# Mutational analysis of a minibinder against ubiquitin-fold modifier-conjugating enzyme 1

The target is ubiquitin-fold modifier-conjugating enzyme 1 from flowering plants (Mesangiospermae). The site comprises a helix face and neighboring strands and loops, which a 74-residue minibinder meets mainly through its second and third helices. All structures and binding effects described here are computed, not measured.

Target sequence: MEGWDPNTKSTLTRIPLLTTKAGPRDGAAWTQRLKEEYKSLIAYTQMNKSNDNDWFRISASNPEGTRWTGKCWYVHNLLKYEFDLQFDIPITYPATAPELELPEIDGKTQKMYRGGKICLTVHFKPLWAKNCPRFGIAHALCLGLAPWLAAEIPILVDSGAIKHKDDAATSAES

Starting binder: QSEEESLFEMLLRRIKEEVRERIRRSGVSPQSLLATIMNLAFQFWNNNDFDDEEDQEEFQEFVEELDEFLREFR

Computed backbone of the complex, before any changes:
């Protein structure tokens, strides 16, 4: 687990692994895979709630379970910053991880591709491939999005590139 | 006495009723409904204060019972 901090490594071991190697076009096998995805997401969100760190809310926005939308949050200097979160399940899933998007901050950091797609560490894709099909949506959030937020949001807030809702309202007078 | 139905038991019963009604009314396959039903159950989980291990275990049992129910229709 080169490139990840001890807290992320510890959290990862507690998220249930998946078994079904199936993507969106695999019929009943995709349905079985989705069941596993929800079980792993429930376990991860339970852990987060128990630790008072319920930092994301997502749901499938289509009946096929292939488009996911929601929100994520990051606390910096005692303020909670909120971001829209979205992603599609790729056709080659689970061999290919989903590309996570934060559209509201598109263009505000070099650690992001066009359209708000977050740029993950060089270690992510090899680890994902090595563990296929055992990693799912919850693992992508744990290994990808959570560390990305921790690395980037403090920089963006401290530089003034993003502002908290309360600060944005009060800063209008200056 | 244990007269009170858990939230997940109530949710499971309600979902089974809805699934039977939708199949009777429109003939949709139960497998096509599973993804939608799981998403609704997950949203229910997210919107409530289920934060201990007992709640998680009960929800996992709910998921397994739902899966078994849907297999009845094949």

Mutations are always in the binder, and each variant is compared with its parent, the best design up to that point.

## Met38→His, Gln43→His and Glu64→Val

On helix 2, Met38 rests against target Tyr38 and Gln43 against target Ser59, while Glu64 on helix 3 forms a salt bridge with target Lys39. Predicted engagement of the target by this variant wanes sharply. No reliable complex emerges, so contacts cannot explain the loss, although polar histidine may be a poor substitute for methionine beside the aromatic ring.

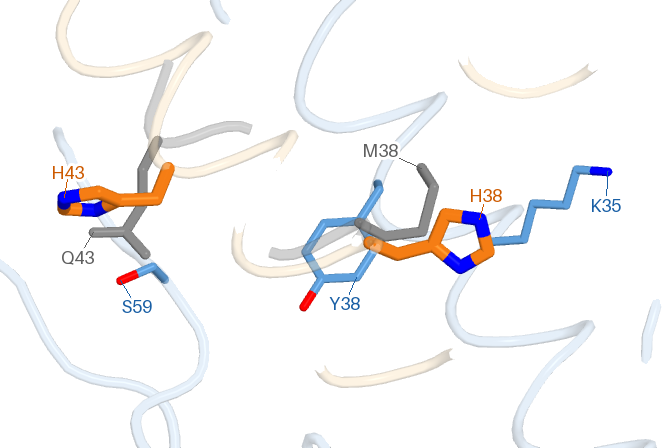
Met38→His and Gln43→His, with old side chains gray, new ones orange, and target Lys35, Tyr38 and Ser59 blue. These views use one predicted model apiece and draw its polar contacts as dashes; the text counts only contacts that most of the models share.

## Asn39→Val, Phe42→Tyr and Asn46→Gln

Along helix 2, Asn39 hydrogen-bonds to target Tyr38 and Ala60, and Asn46 contacts target Arg57. Phe42 nestles among target Tyr38, Leu41, Ile42, Thr45 and Ile58. The mutated binder is predicted to stick far worse than the parent. Its placement is uncertain, but valine cannot make side-chain hydrogen bonds, and tyrosine would bring a hydroxyl into a largely nonpolar patch.

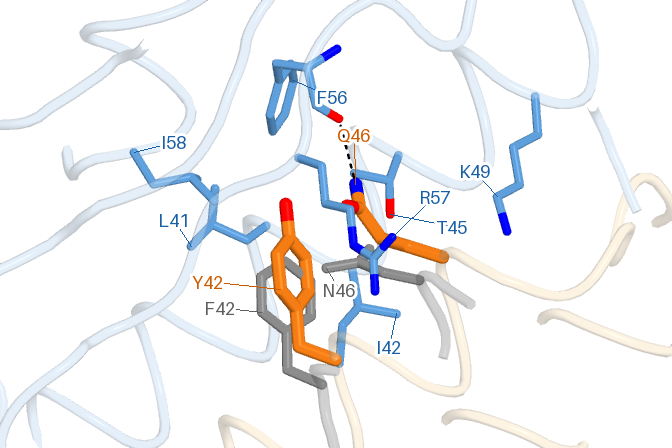
Phe42→Tyr and Asn46→Gln with target Leu41, Ile42, Thr45, Arg57 and Ile58.

## Asn48→Ser and Phe59→Arg

The backbone of loop residue Asn48 hydrogen-bonds to target Lys49, and Phe59 on helix 3 leans on target Ile42. With these mutations, the modelled association seems to deteriorate greatly. The binder finds no dependable position, possibly because charged arginine is ill suited to covering an isoleucine.

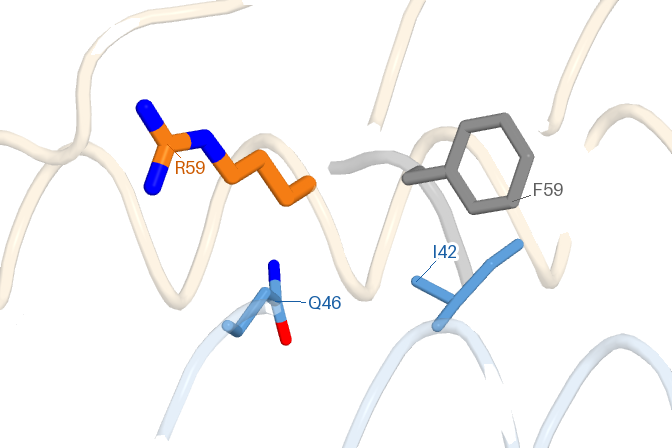
Phe59→Arg with target Ile42 and Gln46.

## Asn39→Asp, Phe42→Leu and Gln56→Lys

Asn39 and Phe42 both meet target Tyr38, while Gln56 on helix 3 touches target Gln46. With the three mutations in place, predicted binding falls. The complex is too uncertain to show whether the new charges or the smaller hydrophobic side chain matter.

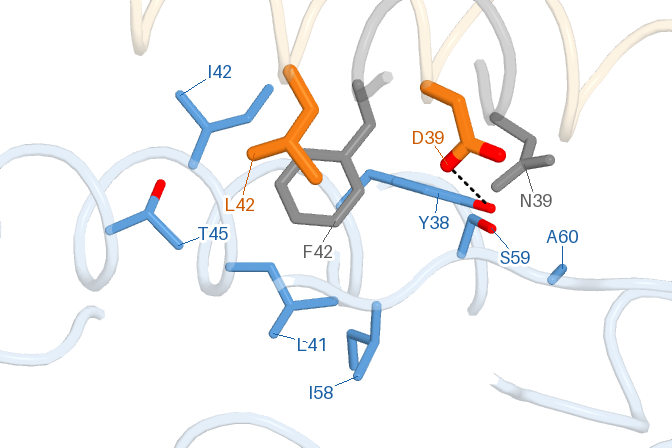
Phe42→Leu and Asn39→Asp with target Tyr38, Leu41, Ile42, Ser59 and Ala60.

## Phe42→Leu, Asn46→Met and Asp52→Thr

Phe42 covers the nonpolar patch, Asn46 adjoins target Arg57, and loop residue Asp52 has no stable partner. Against the target, this variant is predicted to perform worse than the parent. No trustworthy contacts are available, though methionine may be too nonpolar for position 46.

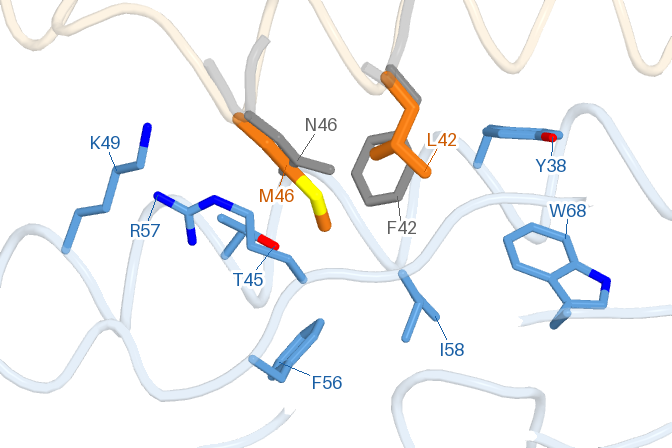
Phe42→Leu and Asn46→Met with target Tyr38, Thr45, Arg57 and Ile58.

## Asn46→Glu, Asp52→Asn and Asp67→Glu

Asn46 contacts target Arg57, Asp52 has no lasting contact, and Asp67 on helix 3 pairs with target Lys35. Adding these mutations is expected to make binding about the same, and the parent is retained. Glu46 gains hydrogen bonds to target Lys49 and the target Ile58 backbone, but the salt bridges to target Lys35 and Lys39 disappear. Gains and losses may cancel.

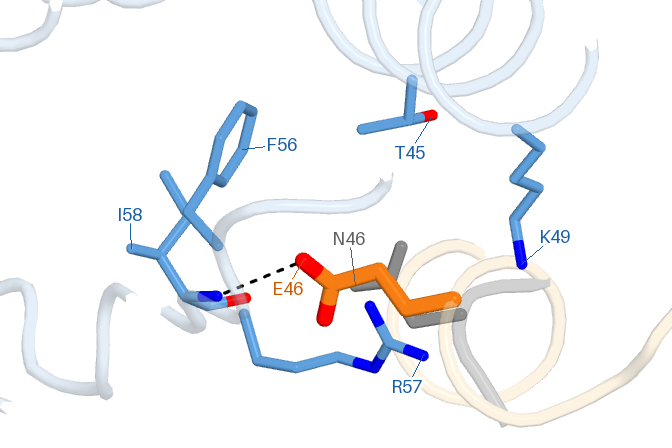
Asn46→Glu with target Lys49, Arg57 and Ile58.

## Phe42→Ala, Asn47→Met and Asp52→Asn

Phe42 spans the target's helix and strand, whereas Asn47, ending helix 2, only grazes target Arg57, and Asp52 lacks a regular partner. Computed engagement by this variant wanes steeply. No credible arrangement is obtained, but alanine plausibly leaves too much of the nonpolar patch uncovered.

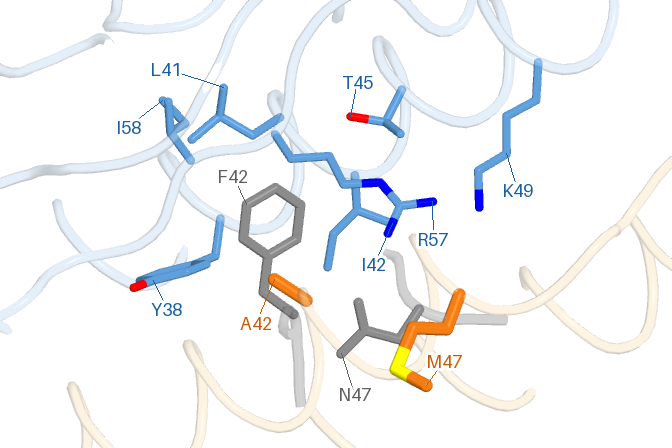
Phe42→Ala and Asn47→Met with target Tyr38, Leu41, Ile42 and Arg57.

## Ala35→Val, Phe42→Leu and Trp45→Ala

On helix 2, Ala35 lightly touches target Leu34, Tyr38 and Pro63, and Phe42 occupies the nonpolar patch. Trp45 lies against target Ile42 and Gln46 and hydrogen-bonds to target Thr45. The binder bearing these mutations is predicted to stick better than the parent, and replaces it.

Leu42 keeps contact with target Tyr38, Leu41 and Ile42, Ala45 makes only glancing contacts, and Val35 skims more of the target loop. In the binder's loop, Asp49 now pairs with target Lys49 and Phe50 meets target Gln46. Since Leu42 also occurs in two weaker variants, context appears important: removing the bulky tryptophan may let the helix settle differently.

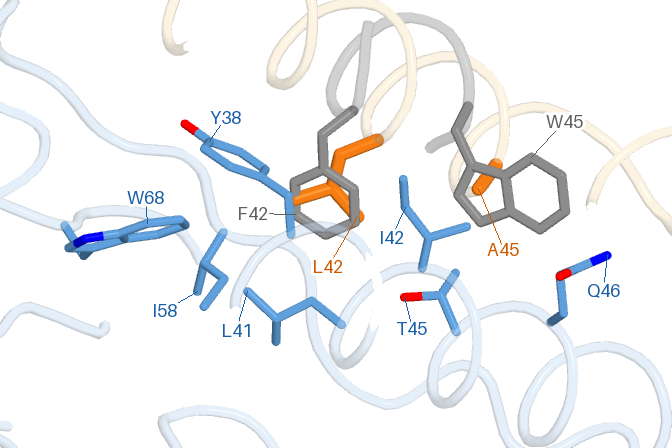
Phe42→Leu and Trp45→Ala with target Tyr38, Leu41, Ile42, Thr45 and Gln46.

## Gln31→Val and Asn46→Gln

Early in helix 2, Gln31 touches target Trp30 and Glu64 and hydrogen-bonds to target Thr31. The Asn46 backbone bonds to target Lys49 and Arg57. With both mutations, the modelled association seems to improve, and they are carried forward.

Val31 retains only target Glu64, while Gln46 adds a hydrogen bond to the target Ile58 backbone and binder Gln60 gains one to target Gln46. Extra length probably helps position 46 reach the strand, as glutamate does too. Gln46 is never tested alone, however, and it does not rescue the earlier variant carrying Val39 and Tyr42.

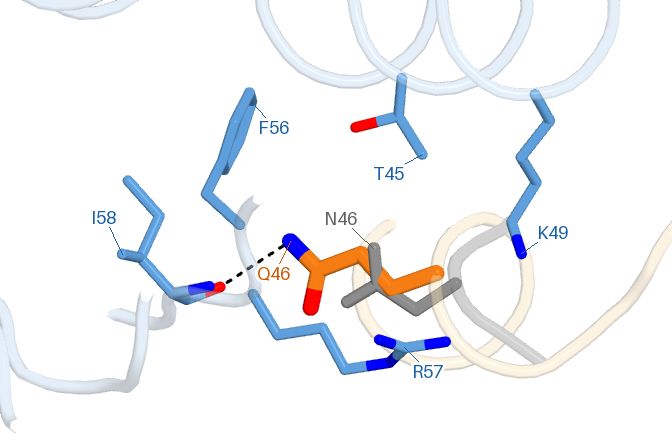
Asn46→Gln with target Lys49, Arg57 and Ile58.

## Leu34→Trp, Ala45→Phe and Phe59→Tyr

Leu34 on helix 2 sits against target Thr31, Leu34 and Lys35. Ala45 brushes the same target helix, and Phe59 covers target Ile42 and Gln46. With these aromatic replacements, predicted binding falls. Phe45 gains packing, but Trp34 loses target Leu34, Tyr59 loses target Gln46, and binder Asp67 loses its salt bridge to target Lys35. The added bulk may disturb the fit between the helices.

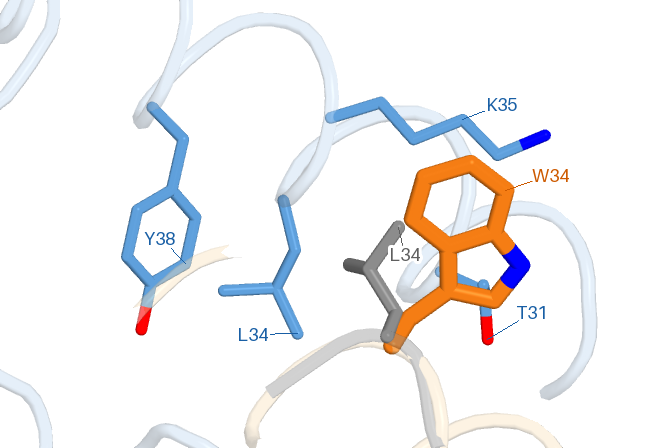
Leu34→Trp with target Thr31, Leu34, Lys35 and Tyr38.

## Met38→Glu and Phe59→Met

Met38 contacts target Tyr38, and Phe59 contacts target Ile42 and Gln46. This variant is computed to perform worse than the parent. Both replacements keep those partners, although binder Gln60 loses its hydrogen bond. The cause may be poorer packing, with a charge beside the target's tyrosine and a flexible chain replacing the binder's rigid ring.

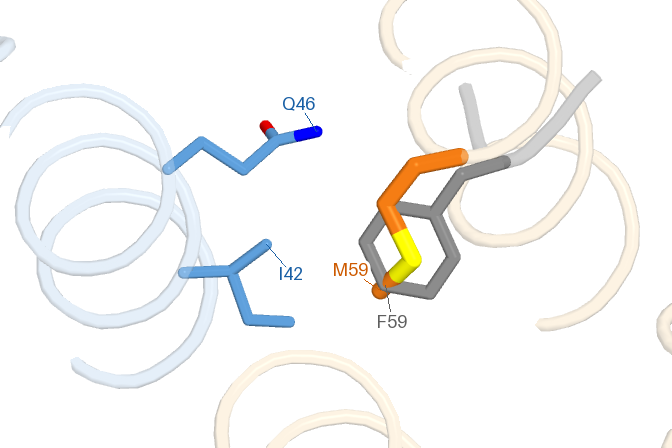
Phe59→Met with target Ile42 and Gln46.

## Val31→Leu, Ser32→Asp and Asn48→Arg

Val31 touches target Glu64, Ser32 grazes target Pro63, and the Asn48 backbone bonds to target Lys49. These mutations should leave predicted binding essentially no different, so the parent stays. Leu31 additionally reaches target Trp30 and Thr31, without evident net benefit. Asp32 remains peripheral, and Arg48 preserves the backbone bond, which needs no particular side chain.

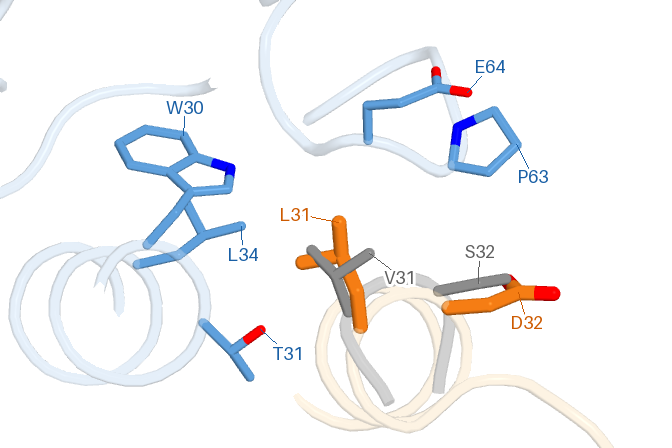
Val31→Leu and Ser32→Asp with target Trp30, Thr31, Pro63 and Glu64.

## Leu34→Val, Asn39→Asp and Arg71→Asp

Leu34 rests on the target helix, and Asn39 bonds to target Tyr38 and Ala60. Arg71 on helix 3 has no stable contact, though in the starting design it lies near the like-charged target Lys35. Predicted engagement intensifies, and this variant becomes the parent.

Val34 keeps the same partners, Asp39 adds a hydrogen bond to target Ser59, and Asp71 forms a salt bridge with target Lys35. Binder Val35 also settles onto target Pro63. Better charge pairing and hydrogen bonding probably contribute, but neither is isolated, and Asp39 also appears in an earlier, weaker variant.

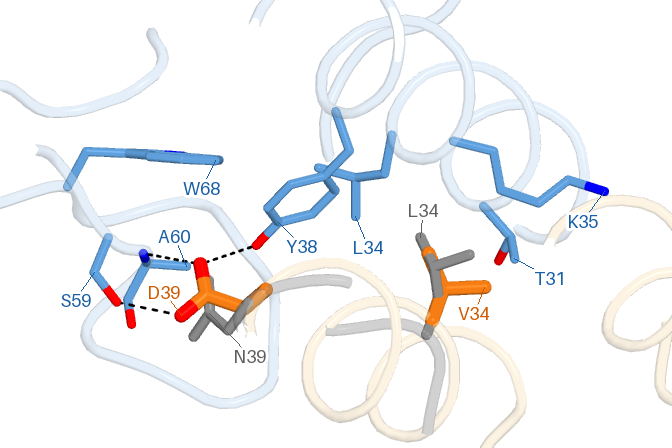
Asn39→Asp and Leu34→Val with target Thr31, Leu34, Lys35, Tyr38, Ser59 and Ala60.

## Gln43→Asn, Glu64→Asp and Arg74→Ser

Gln43 skims target Ser59, Glu64 pairs with target Lys39, and terminal Arg74 brushes target Gln32. The variant is predicted to perform on par with the parent and is not adopted. Asn43 stays marginal, Ser74 has no lasting contact, and the shorter Asp64 loses the salt bridge. That bridge may be dispensable, or new packing elsewhere against target Thr45 and Gln46 may compensate.

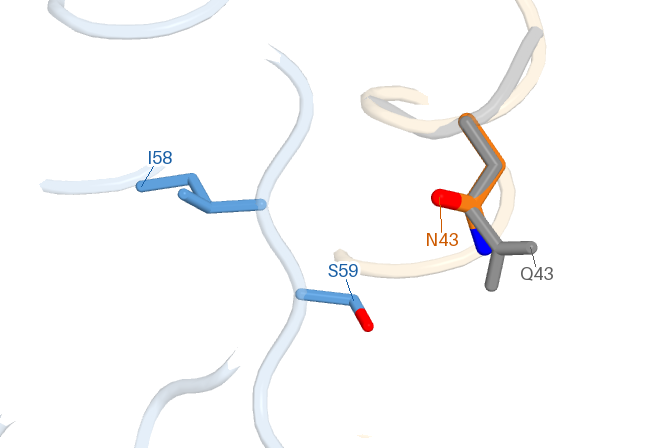
Gln43→Asn with target Ile58 and Ser59.

## Val19→Thr and Ser26→Gly

Neither Val19 on helix 1 nor Ser26 in the following loop makes sustained contact with the target. With these mutations, the computed association seems to improve, and both are kept. The new residues also lack stable target contacts, and binder Val63 loses its packing against target Lys39, so contacts do not explain the gain. An effect on the binder's own fold is possible.

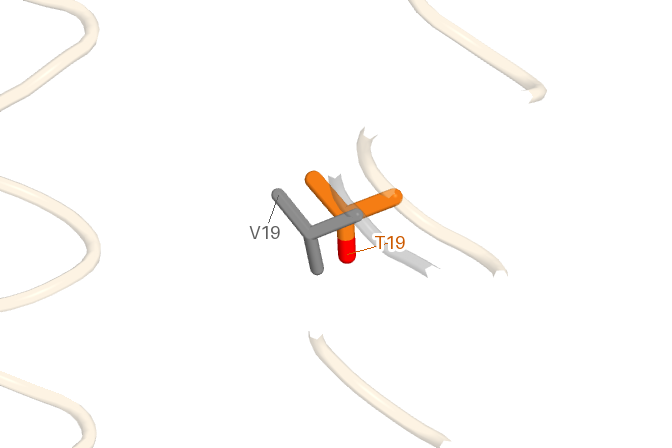
Val19→Thr, with no target residue near enough to draw.

## Phe8→Leu, Asn47→Asp and Gln60→Asn

In this parent, Phe8 on helix 1 and Gln60 on helix 3 have no stable target partner, and Asn47 grazes target Arg57. With the mutations in place, predicted binding stays about level, and the parent is kept. Asp47 forms a salt bridge with target Arg57, and Asn60 hydrogen-bonds to target Gln46. These gains may be offset, as binder Gln46 loses its backbone bond to that arginine and binder Phe59 loses contact with that glutamine.

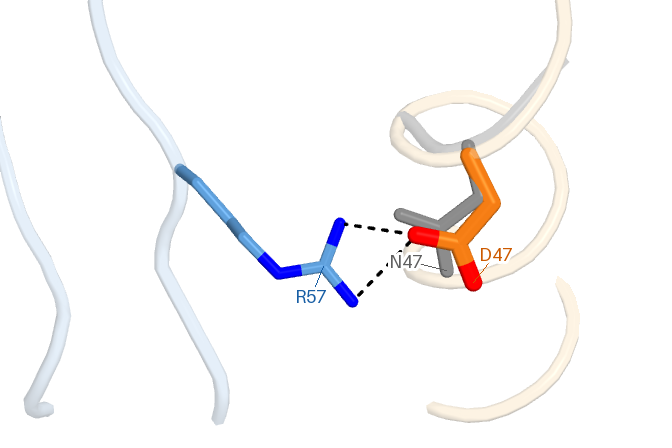
Asn47→Asp with target Arg57.

## The resulting design and the target's preferences

The best design is the variant that introduces Val19→Thr and Ser26→Gly. It inherits Gln31→Val, Leu34→Val, Ala35→Val, Asn39→Asp, Phe42→Leu, Trp45→Ala, Asn46→Gln and Arg71→Asp. Its interface is modelled with confidence, and its predicted binding is far better than that of the starting binder.

Final binder: QSEEESLFEMLLRRIKEETRERIRRGGVSPVSLVVTIMDLALQFAQNNDFDDEEDQEEFQEFVEELDEFLDEFR

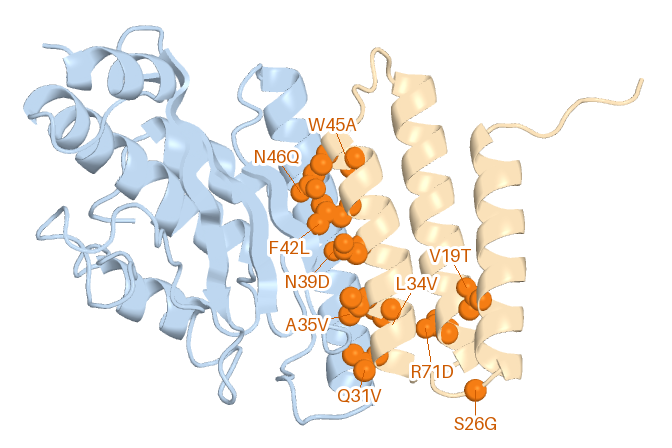
The final complex, with the target pale blue, the binder pale orange and side chains that differ from the start as orange spheres.

The predictions favor moderately sized nonpolar side chains on binder helix 2: valines at 31, 34 and 35, Met38 against target Tyr38, and Leu42 with a small Ala45 over the patch around target Ile42. Binder Phe59 and Val63 complete this cover from helix 3. Toward the target strand, they favor hydrogen-bonding side chains, with Asp39 reaching target Tyr38, Ser59 and Ala60, and Gln46 reaching the target Ile58 backbone. Acidic binder residues suit the lysines: Asp67 and Asp71 for target Lys35, Glu64 and Asp67 for target Lys39, and Asp49 for target Lys49.

The predictions disfavor variants with histidine or glutamate at binder position 38, valine at 39, alanine or tyrosine at 42, large aromatics at both 34 and 45, or arginine, tyrosine or methionine at 59. Each of these is tested only alongside other mutations, so the cautions apply most firmly to the combinations described.